# Side-chain substitutions in a nanobody designed against a DsrE family protein

The target was a DsrE family protein from Sporomusaceae: MLKAVLHVDEPIKWQLTLANTENLIADVGLENVTLEIIANAAAVKIFGSTESEVASVIEKMKELSNHNVKIIACRNALRANAINEDTLPSYITVVPAGITRIIKKQSEGYSYVKP

The starting nanobody, numbered sequentially along its chain, was: QVQLQESGGGLVQAGGSLRLSCAASGRTFSLSGMGWFRQAPGKEREFVAAVFLSLGFTYYADSVKGRFTISRDNAKNTVFLQMNSLKPEDTAVYYCAGQSELRAIYSEENYDYWGKGTQVTVSS

All structures and binding effects described here were computed, and none was measured.

## CDR1 and CDR3

The first mutant, S30I+I105V, modestly improved predicted binding and became the working design. Binder position 30, in CDR1, had no lasting target contact before or after. In CDR3, V105 kept the isoleucine's packing and backbone hydrogen bond with target A26. The contacts did not explain the gain.

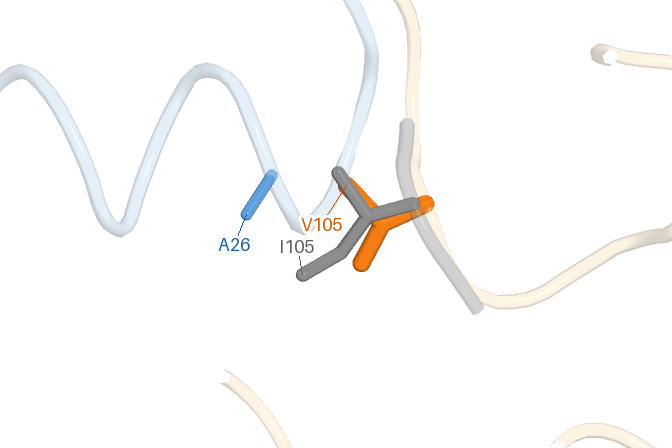
I105V beside target A26, with the old side chain gray, the new one orange and target residues blue. These views use one predicted model apiece and draw its polar contacts as dashes; the discussion ignores those that don't recur across predictions.

With S32Q, predicted binding went down. The glutamine kept the serine's hydrogen bond to target H67 and added packing there. However, binder L55 lost its contacts with target K60, and binder Y59 its hydrogen bond to target N23, suggesting a local gain paid for elsewhere.

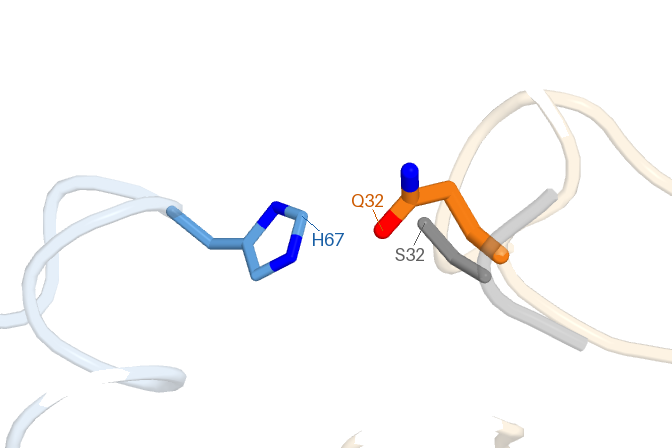
S32Q beside target H67.

E101Y+L102Q fell far behind the working design in predicted binding, and no reliable complex was obtained. Binder E101 had only grazed target H67, whereas L102 had lain against target L30 and H67 and formed a backbone hydrogen bond with L30. A polar amide may suit that partly hydrophobic patch poorly, although the tyrosine could also have been responsible.

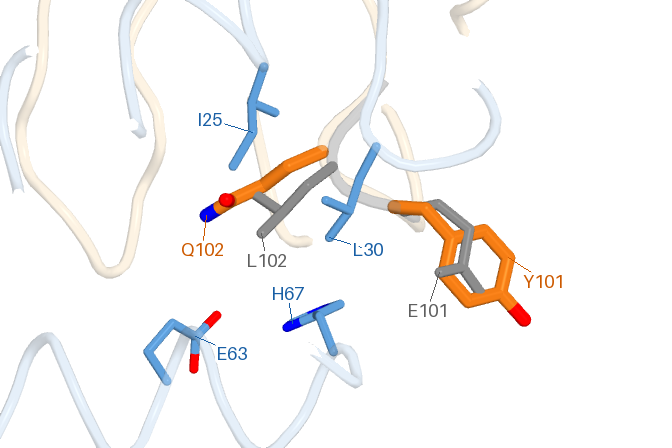
E101Y+L102Q laid onto the earlier pose, with target I25, L30, E63 and H67.

## CDR2 and CDR3

F57S was predicted to be highly favorable and was carried forward. In CDR2, the phenylalanine had rested on target A19 and E22, with a backbone hydrogen bond to E22. The serine kept only the packing on E22, and binder L55 lost its backbone hydrogen bond to target K60. Contact was thus reduced, but a small residue may have fitted beside the charged glutamate better than a bulky hydrophobic ring.

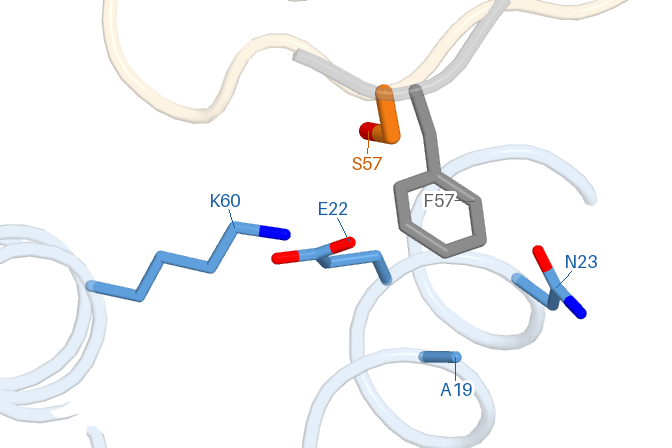
F57S with target A19, E22, N23 and K60.

The next mutant, S57G+L102T, brought essentially no change in predicted binding and was not adopted. The glycine traded packing on target E22 for a backbone hydrogen bond, while the threonine preserved the leucine's contacts with target L30 and H67. Nearby, binder L55 regained its bond to target K60, and binder S54 left target E63. Both substitutions appeared tolerable, unless their effects cancelled.

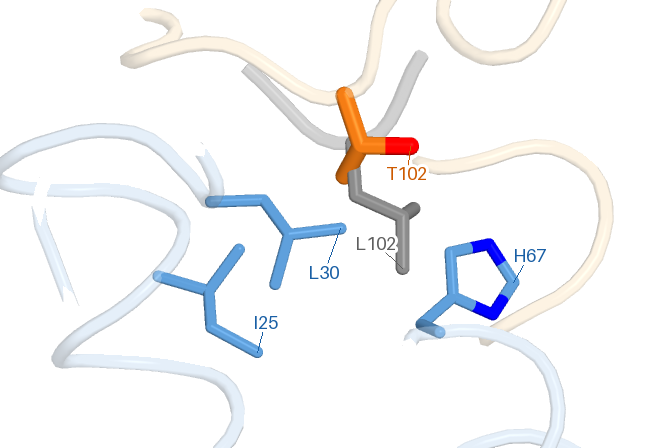
L102T with target I25, L30 and H67.

Predicted binding dropped with F52L+A104S. Binder F52 had covered target I25 and A26, whereas the leucine only brushed target E22 and A26, and binder Y106 also lost A26. The serine stayed against target V28 and added a hydrogen bond to the backbone of target D27. Reduced hydrophobic cover was a plausible cause, but neither mutation was tested alone.

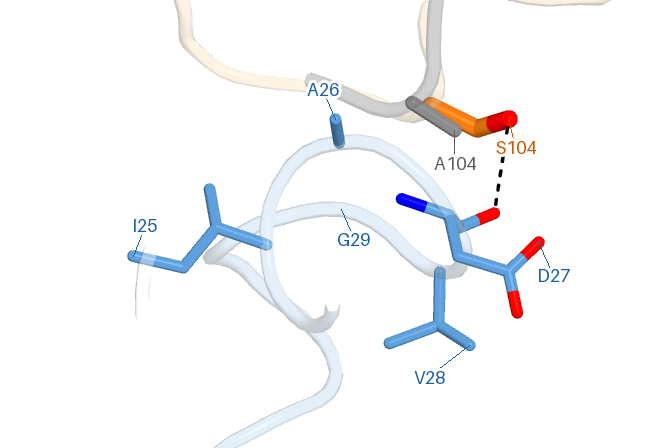
A104S with target residues I25 to G29.

## CDR3 and neighboring positions

Between L102D+Y106W and the working design, the predicted advantage lay heavily with the latter, and the mutant could not be placed with confidence. Aspartate introduced a charge where leucine had met target L30 and H67, and tryptophan enlarged a ring that had lain on target A26 and D27. Either might have disrupted the fit.

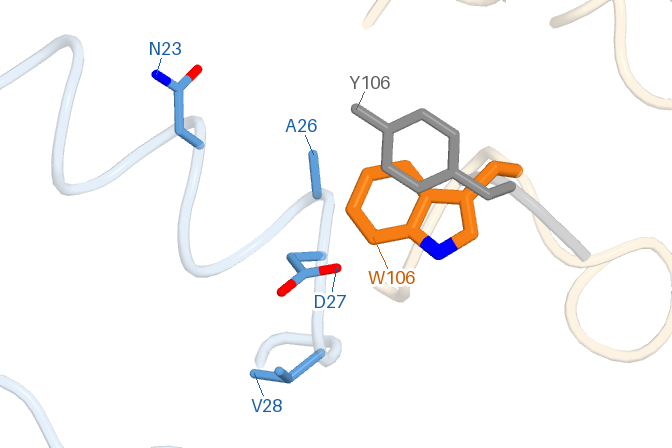
Y106W laid onto the earlier pose, with target N23, A26, D27 and V28.

R103Y+Y106Q was strongly unfavorable in the prediction. Binder R103 had formed a salt bridge with target E31, which the tyrosine replaced with packing alone. The glutamine made no steady contact where Y106 had met target A26 and D27. The loop probably suffered from losing a charge pair and an aromatic contact together.

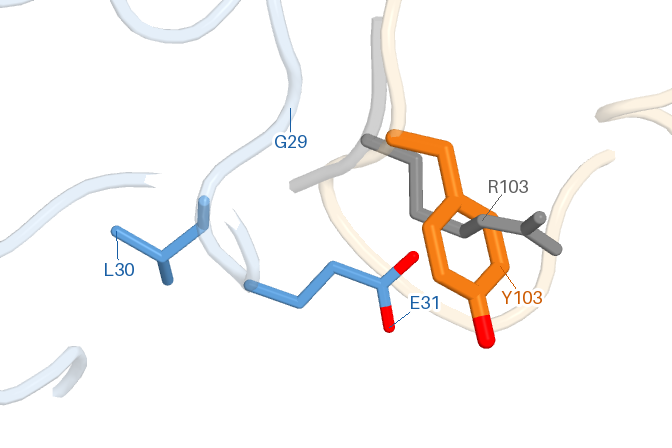
R103Y with target G29, L30 and E31.

The mutant L55Q+L102I produced a steep decline in predicted binding, with no dependable pose. Binder L55 had nestled among target E22, K60, E63 and L64, whose aliphatic portions would be expected to favor leucine over glutamine. Isoleucine kept position 102 hydrophobic, making L55Q the likelier culprit, although a change in shape against target L30 and H67 could have contributed.

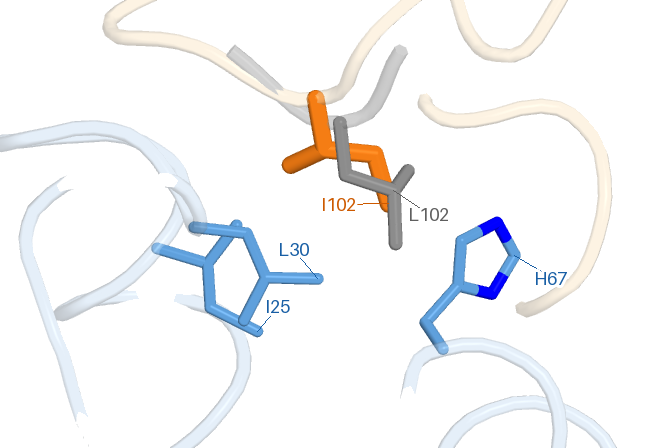
L102I laid onto the earlier pose, with target I25, L30 and H67.

With S32K+L102N, predicted binding fell sharply. The lysine made no stable contact, where the serine had by then only skimmed target H67. The asparagine retained the backbone hydrogen bond to target L30 but lost the packing on L30 and H67. Binder S54 and Y106 also lost contacts. The backbone bond apparently could not compensate for the missing packing.

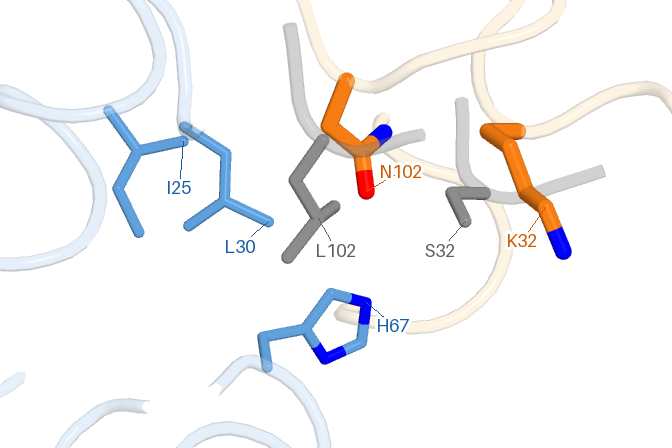
S32K+L102N with target I25, L30 and H67.

R103H+Y106F ranked below the working design in predicted binding. The phenylalanine preserved the tyrosine's contacts with target A26 and D27, while the histidine reduced the salt bridge with target E31 to a hydrogen bond. This pointed to the lost charge, without excluding a role for the tyrosine hydroxyl.

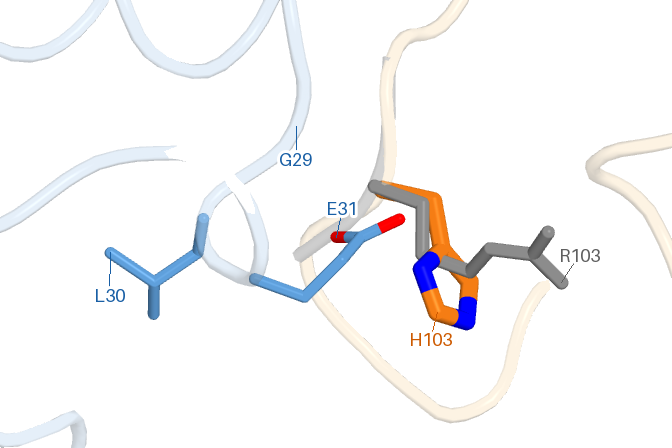
R103H with target G29, L30 and E31.

L102R+A104G was predicted to be very unfavorable and yielded no credible binding geometry. Arginine put a long, charged side chain where leucine had fitted against target L30 and H67. Glycine removed the methyl group that had touched target V28 and may also have loosened the loop.

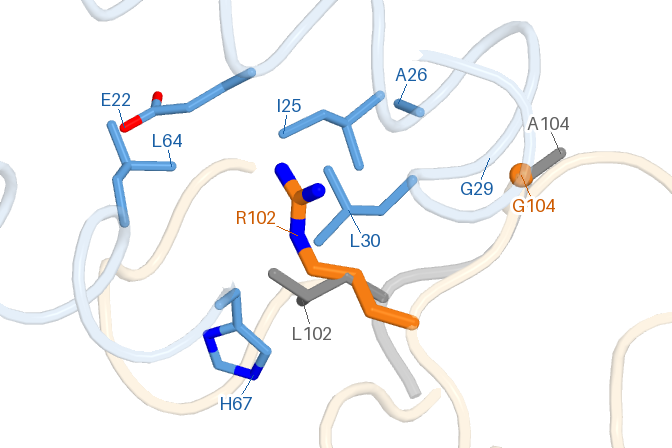
L102R+A104G laid onto the earlier pose, with target residues including I25, L30 and H67.

Introducing A104S+Y106R led to a decline in predicted binding. The serine still touched target V28, as the alanine had, but the arginine did not take over the tyrosine's contacts with target A26 and D27, despite the aspartate's complementary charge. The missing ring was a likely cause, although both mutants containing A104S had fared worse.

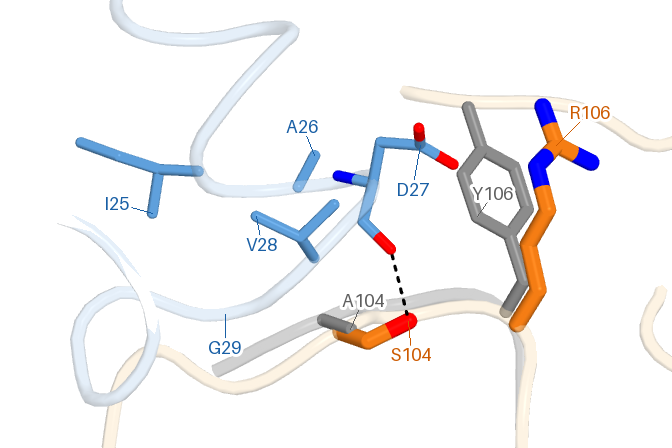
A104S+Y106R with target residues I25 to G29.

Predicted binding also decreased with R103M+V105I. The restored isoleucine made the same contacts with target A26 as the valine. The methionine, long but uncharged, only glanced off target I25, G29 and E31. Loss of the salt bridge to E31 was common to all three replacements of R103 and probably contributed here.

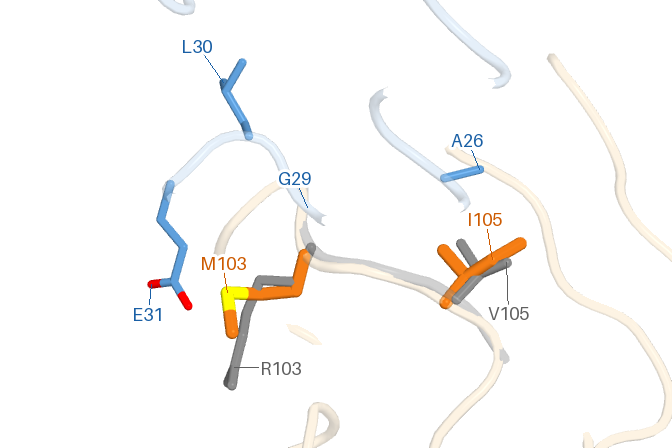
R103M+V105I with target A26, G29, L30 and E31.

## CDR1 and CDR2

S32Y and the working design were roughly tied in predicted binding, so the serine was retained. The tyrosine turned a marginal contact with target H67 into packing. The site evidently had room for a ring, but the added contact brought no apparent benefit.

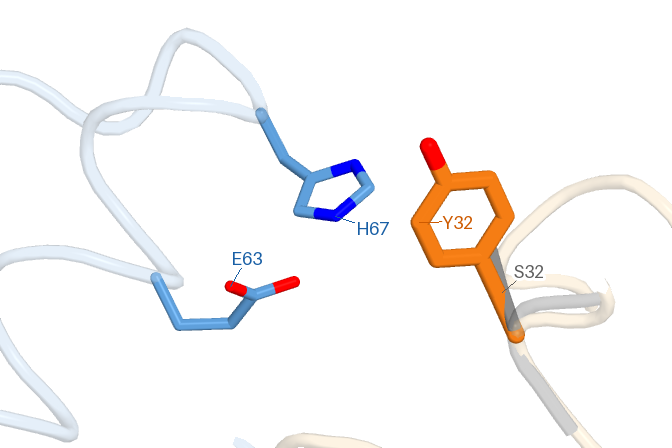
S32Y with target E63 and H67.

F29S+S54R was moderately favorable in the prediction and was adopted. Binder position 29 had no persistent target contact in either form. The arginine kept the serine's packing on target E63 and added a salt bridge to it. Binder S32 and S57 gained hydrogen bonds to target H67 and E22, respectively, while binder Y106 lost target D27. The new charge pair was the most direct explanation, although an indirect effect of F29S remained possible.

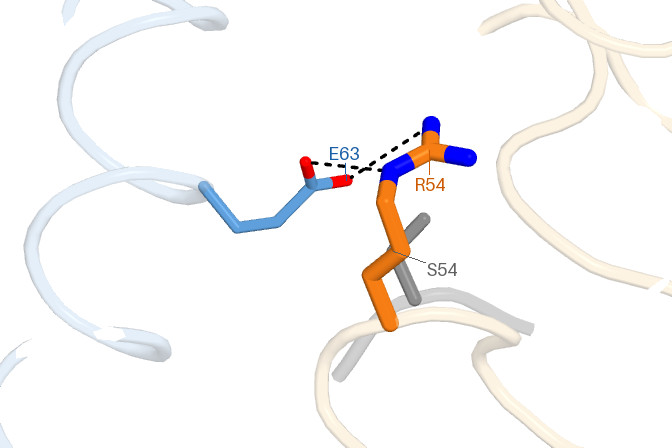
S54R beside target E63.

## Requirements of the target surface

The best design carried F29S, S30I, S54R, F57S and I105V. It had a confidently modelled interface and far better predicted binding than the starting nanobody.

Its sequence was: QVQLQESGGGLVQAGGSLRLSCAASGRTSILSGMGWFRQAPGKEREFVAAVFLRLGSTYYADSVKGRFTISRDNAKNTVFLQMNSLKPEDTAVYYCAGQSELRAVYSEENYDYWGKGTQVTVSS

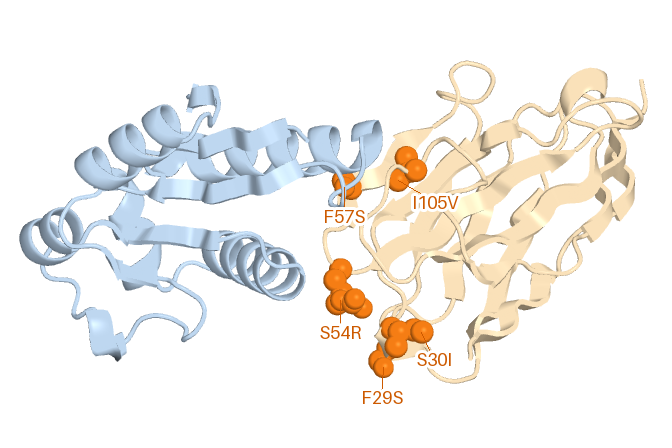
The final complex, with the target pale blue, the binder pale orange and the side chains that differ from the start as orange spheres.

The predictions favored hydrophobic contacts along the target's helices: binder F52 over I25 and A26, L55 against L64 and its neighbors, and an aromatic residue at 106 on A26. Binder Y59, never varied, hydrogen-bonded to target E22 and N23. In CDR3, positions 102 and 105 supplied backbone bonds to target L30 and A26, and A104 lay against target V28. Position 102 appeared to need a side chain that also packed on target L30 and H67, as leucine and threonine did.

The target's glutamates were best met by arginine at binder positions 54 and 103, facing E63 and E31, and by a small residue at 57, beside E22. The predictions argued against phenylalanine at 57, glutamine at 32, charged or amide side chains at 102, glutamine at 55, and removal of the charge at 103 or the ring at 106. Only the first two of these preferences were isolated by single mutations, and the rest were inferred from paired changes.